User: The target is a polymerase beta nucleotidyltransferase domain-containing protein from Bacteroidota.

Target sequence: MISQIRDHSEEIKMICKDHFVSKLFLFGSAVNGVFKPESDLDFAVLFSEKLTPLEHGEAFFSLQNALEKLFGRKVDLISYRVVKNPIFKEELDKTKITLYAA

Starting minibinder sequence: QNPRASVVAYGIDKENGGELIFLVRRNDTGKWAAVVKDKDGIVYSIPVPESIIKKYDVDSLDFADLKQIADEAEEVLNQ

Model: All structures and binding outcomes here are computational estimates, and none has been measured.

User: What do the binder mutations R26F and V35R do?

Model: Predicted binding is much weaker. In the starting binder, Arg26 hydrogen-bonds to target Gln64 and Asn65 and pairs with Glu68, while binder Val35 rests on target Pro53. Phenylalanine cannot make those polar contacts, and arginine may crowd the proline, but the variant has no reliable bound model to show either effect.

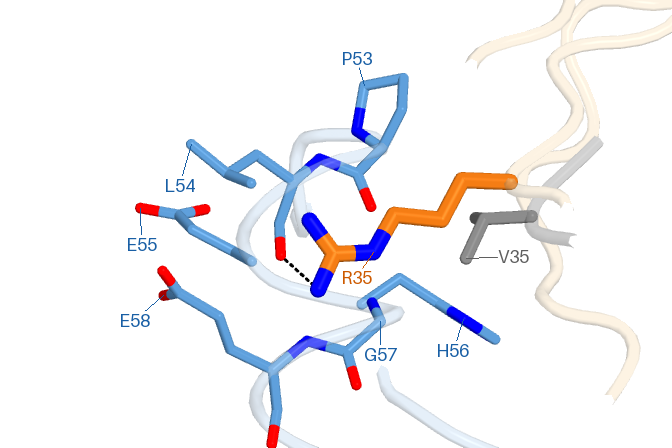
V35R near target Pro53, His56 and Gly57, with the old side chain gray, the new one orange and target residues blue. The close-ups each come from a single predicted structure, whose polar contacts are dashed; a bond that most other predictions lack is treated as absent in the text.

User: What about D28I with K37F?

Model: This is a large predicted loss against the start. Binder Asp28 only grazes target Asn65, and binder Lys37 lies against target Pro53. Both charged residues become hydrophobic, but the variant's placement is too uncertain to reveal the cause.

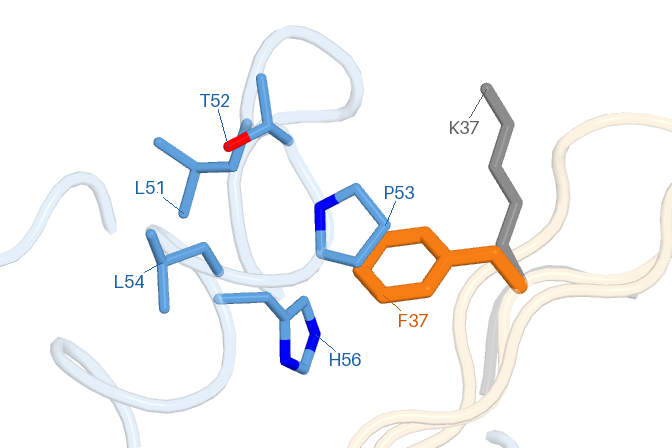
K37F, with the variant overlaid on the earlier design's pose, near target Pro53, Leu54 and His56.

User: How do I42L and E74R fare?

Model: They are expected to reduce affinity. Binder Ile42 originally touches target Arg81, and binder Glu74 forms a salt bridge with target Lys84. Arginine could repel that lysine, though the new contacts cannot be modelled with confidence.

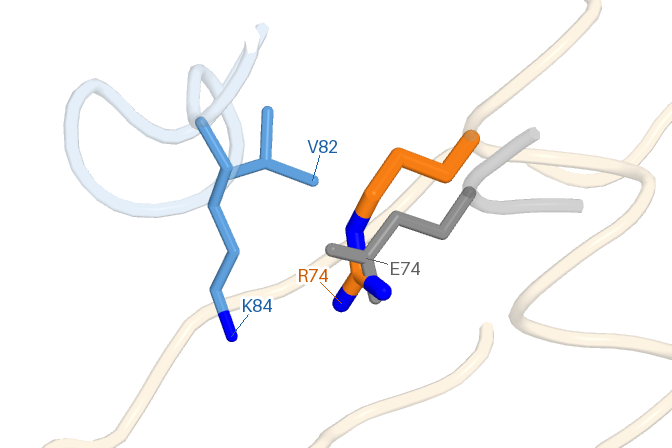
E74R beside target Val82 and Lys84.

User: And D28W with N78D?

Model: The pair comes out behind in the prediction. Asn78, on the binder's second helix, hydrogen-bonds to the backbone of target Val82, Lys84 and Asn85. Aspartate's side chain cannot donate such bonds, a plausible cost, although no dependable complex emerges.

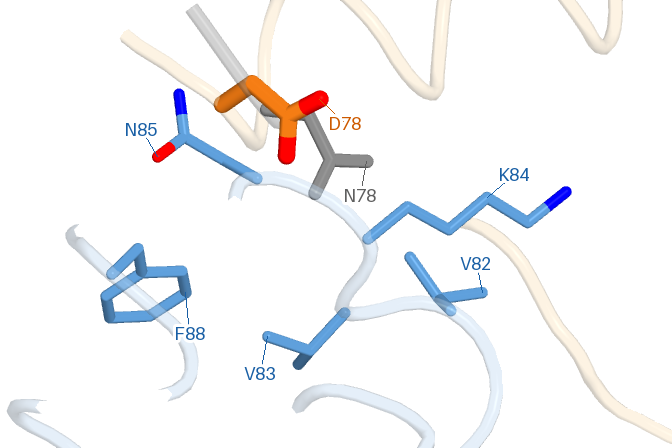
N78D beside target Val82, Lys84 and Asn85.

User: What happens with K37M and S45N?

Model: Predicted binding is reduced, so the start remains the best design so far. Ser45, on the binder's fourth strand, hydrogen-bonds to target His56 and touches Phe60. Asparagine may fit less well, but without a trustworthy model this cannot be separated from replacing binder Lys37.

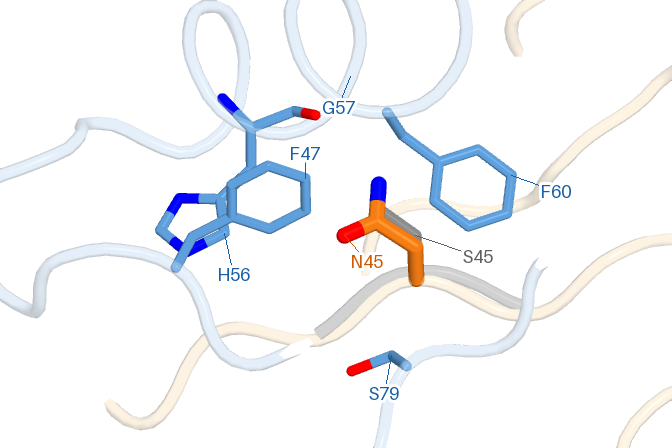
S45N among target His56, Phe60 and Ser79.

User: What do V24M and K31R give?

Model: A large predicted gain, and both mutations carry forward. On the binder's third strand, Lys31 only brushes the target, whereas Arg31 forms salt bridges with target Glu68 and Asp76 and hydrogen-bonds to the Val75 backbone. Arginine's broad charged tip probably suits this acidic patch. Binder position 24 trades target Phe61 for Gly57, whose lack of a side chain may leave room for methionine, and binder Ala33 gains target Phe60. Either mutation could drive the gain.

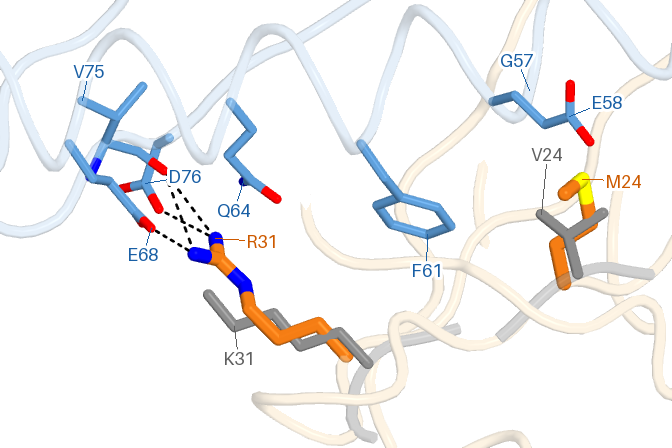
K31R and V24M with target Gly57, Phe61, Glu68, Val75 and Asp76.

User: From that design, what about N2K and N78K?

Model: Predicted binding is weaker. Binder position 2 makes no steady contact before or after. Binder Lys78 still touches target Asn85 but loses asparagine's hydrogen bonds, the likelier cost, and binder Leu77 loses target Ile78.

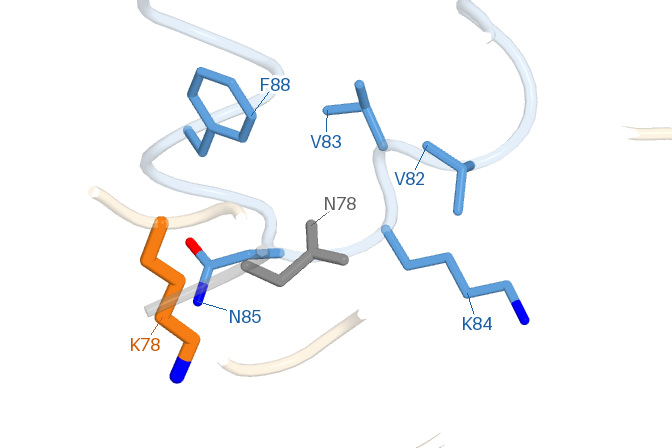
N78K near target Val82, Lys84 and Asn85.

User: How does A5W with N78M compare?

Model: It comes out behind in the prediction. Binder Trp5 adds target Glu58 to alanine's contact with Phe61. Binder Met78 lies against target Val82, Val83, Asn85 and Phe88, but the hydrogen bonds disappear. Extra packing apparently does not replace them.

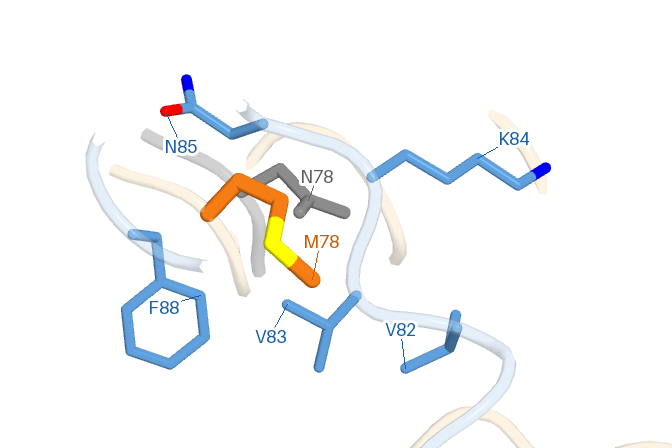
N78M with target Val82, Val83, Asn85 and Phe88.

User: And F22R with N78H?

Model: These are expected to reduce affinity sharply. Binder Phe22 rests on target Pro53, while Arg22 hardly reaches Pro53 or Leu54, a nonpolar patch that may disfavor charge. Binder His78 keeps hydrogen bonds to the backbone of target Lys84 and Asn85 but loses the one to Val82. Both changes may contribute.

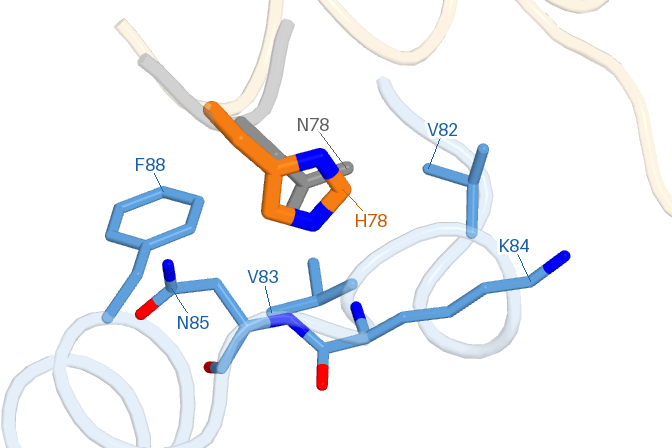
N78H alongside target Val82, Lys84 and Asn85.

User: What does the step with A33V and P47S do?

Model: It gives a predicted loss. Binder Val33 touches target Phe60 and Phe61 just as alanine does, and binder position 47 stays marginal. However, binder Arg26 loses its hydrogen bonds to target Gln64 and Asn65, and binder Arg31 its bond to target Val75. Despite new contacts elsewhere, the sheet may sit less favorably.

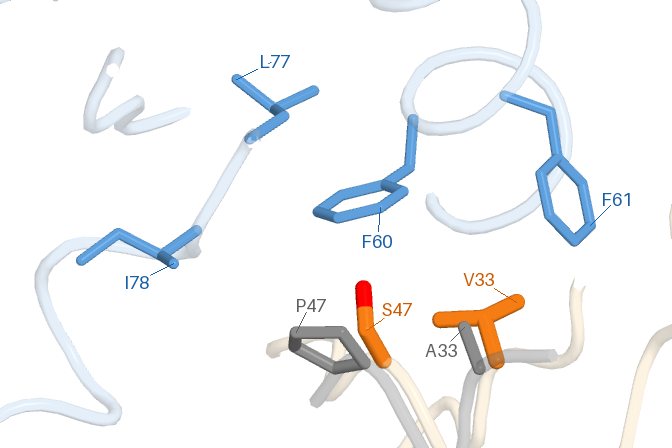
A33V and P47S with target Phe60, Phe61, Leu77 and Ile78.

User: What about V35T and L77I?

Model: Predicted binding is improved, making this the best design so far. Binder Thr35 keeps valine's contacts with target Pro53 and His56 and adds Gly57, while binder Met24 gains target Glu58. Binder Ile77 has less contact than leucine with target Ile78 and Val82. Threonine is shaped like valine and may settle well against the target helix, but its contribution is not isolated.

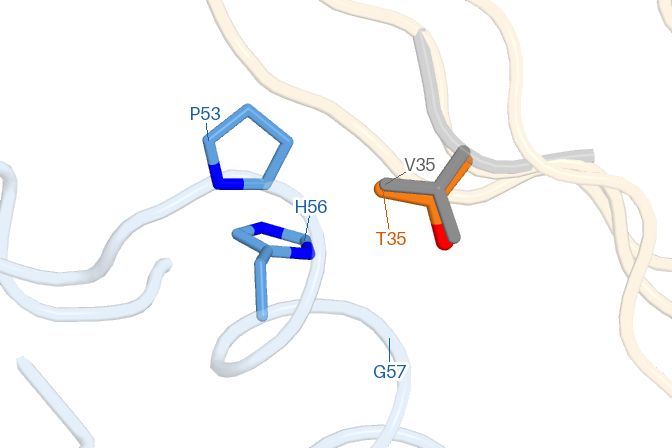
V35T beside target Pro53, His56 and Gly57.

User: How do R4I and F22V fare?

Model: They are expected to enhance affinity, and both are kept. In a binder loop, Arg4 touches target Ser62 but sits near the positive Lys69. Ile4 removes that likely repulsion and lies against target Phe61, Ser62 and Asn65. Binder Val22 largely gives up phenylalanine's contacts with target Pro53 and Leu54, while binder Met24 picks up Leu54, perhaps compensating.

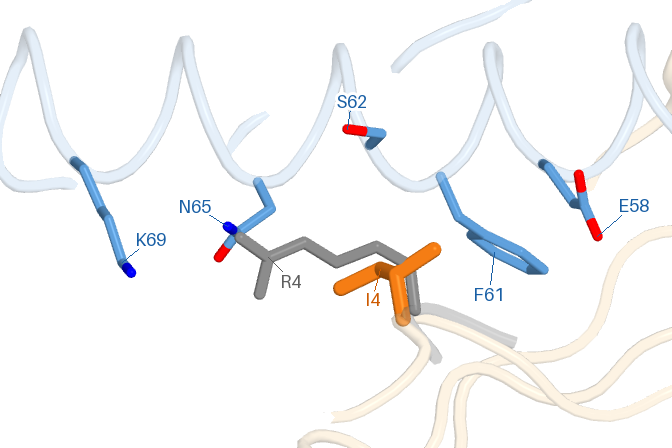
R4I with target Phe61, Ser62, Asn65 and Lys69.

User: What happens with M24R and S45H?

Model: Predicted binding is far weaker. Binder Arg24 touches target Gly57 and Phe61 but loses methionine's contacts with Leu54 and Glu58. Binder His45 reaches target Phe47 and now bonds to the backbone of His56, while binder Thr35 loses His56. Added charge at 24 or bulk at 45 may disturb a close fit.

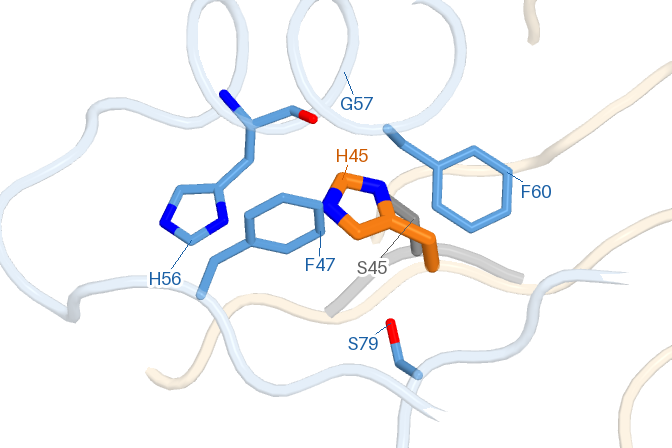
S45H among target Phe47, His56, Phe60 and Ser79.

User: And K14E with I42D?

Model: Predicted binding is essentially unchanged, and neither is kept. Binder position 14 has no lasting target contact either way. Binder Asp42 touches target Arg81 as isoleucine does, with no salt bridge appearing despite the opposite charges.

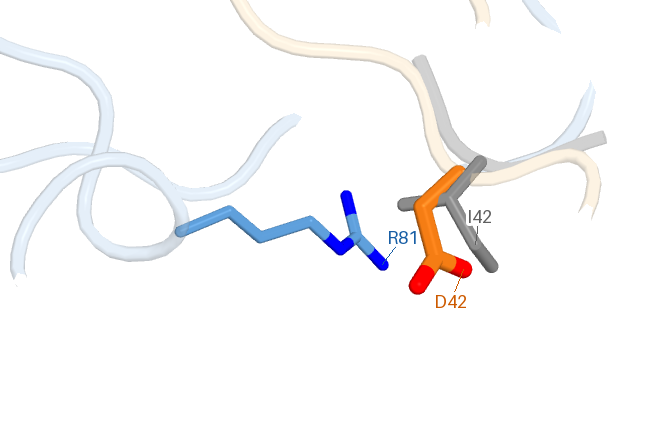
I42D beside target Arg81.

User: What do L20I and R26T do?

Model: They come out about level in the prediction, so the best design so far stands. Binder position 20 touches target Pro53 either way. Binder Thr26 keeps target Phe61 but loses the polar contacts with Gln64, Asn65 and Glu68, and binder Arg31 loses its bond to target Val75. The contacts do not explain why this costs so little.

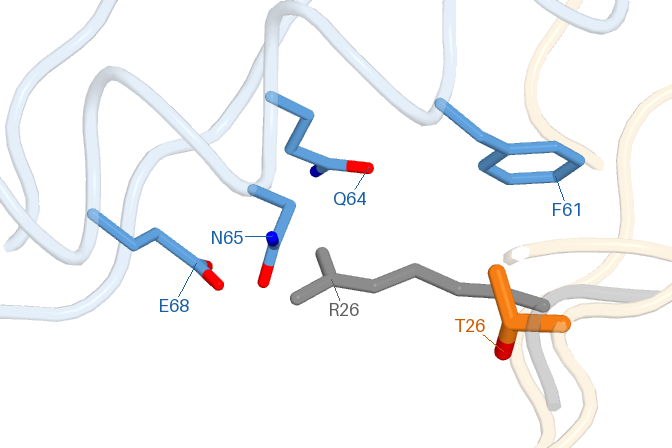
R26T with target Phe61, Gln64, Asn65 and Glu68.

User: How about A5I with R26Y?

Model: The result is a large predicted loss. Binder Tyr26 retains only target Phe61, but so does threonine, so the missing polar contacts seem an insufficient reason. Binder Ile5 adds target Glu58, while binder Ile4 loses target Phe61, Ser62 and Asn65. Larger residues around Phe61 may push that binder loop away.

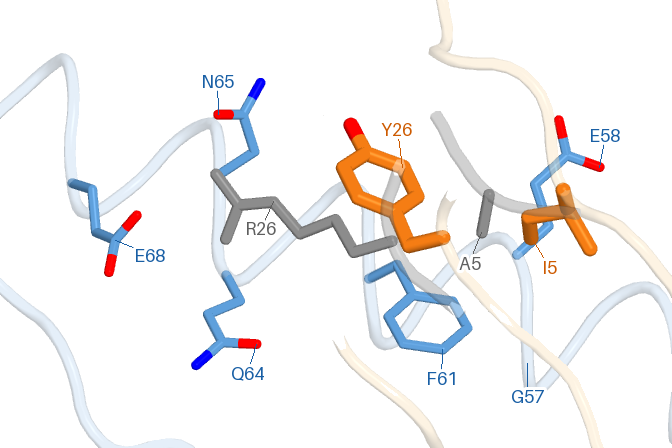
R26Y and A5I near target Glu58, Phe61 and Asn65.

User: And R26P with E74D?

Model: Predicted binding is greatly reduced. Binder Pro26 keeps only target Phe61 and, lacking a backbone hydrogen-bond donor, may distort the binder's second strand. Binder Asp74 preserves the salt bridge to target Lys84 but loses Val82. Binder Ile4 and Met24 also lose contacts, and neither mutation can be singled out.

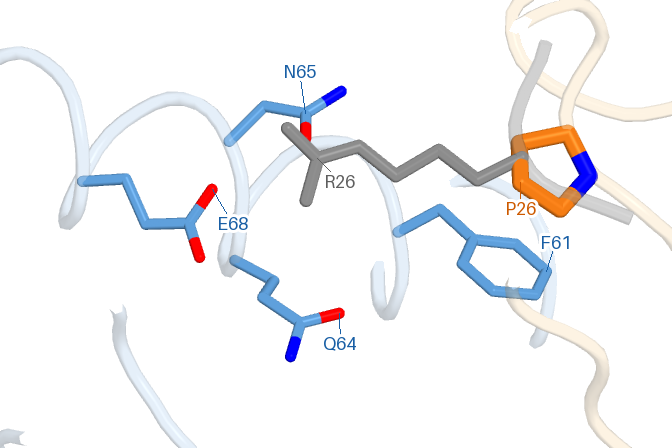
R26P near target Phe61, Gln64, Asn65 and Glu68.

User: Which design ranks highest overall?

Model: The one carrying R4I, F22V, V24M, K31R, V35T and L77I. Its predicted binding is much stronger than the start's, and its interface is modelled with confidence.

Final sequence: QNPIASVVAYGIDKENGGELIVLMRRNDTGRWAATVKDKDGIVYSIPVPESIIKKYDVDSLDFADLKQIADEAEEVINQ

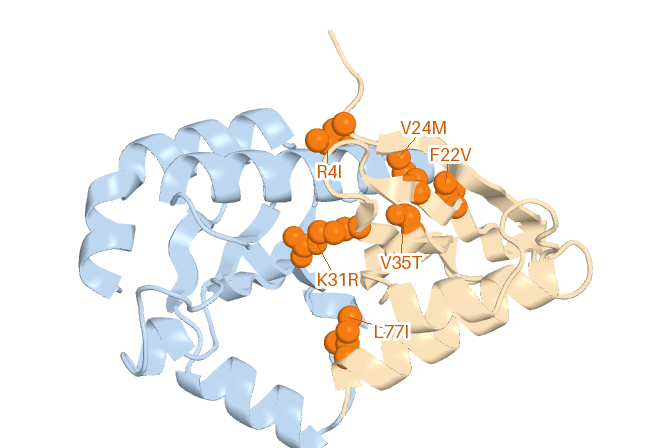
The whole final complex, with the target pale blue, the binder pale orange and side chains that differ from the start as orange spheres.

User: What does this target want from a binder?

Model: Since the mutations come in pairs, preferences at single positions are inferences. Along the target helix from Pro53 to Asn65, the predictions favor nonpolar binder residues such as Ile4 and Met24, with compact ones at Ala5, Ala33, Thr35 and Ser45. They favor binder Arg31 facing the target's acidic Glu68 and Asp76. Binder Arg26 also reaches Glu68, though threonine appears tolerated there.

The binder's fourth strand makes backbone hydrogen bonds from Val43 and Ser45 to target Arg81 and Ser79. For the target stretch from Val82 to Asn85, the predictions favor binder Glu74 for its salt bridge and Asn78 for its hydrogen bonds to the backbone. Every variant replacing that asparagine falls behind.

The predictions disfavor variants with arginine at binder positions 22, 24, 35 or 74, extra bulk at 5, 33 or 45, an aromatic residue or proline at 26, or a hydrophobic replacement for Lys37.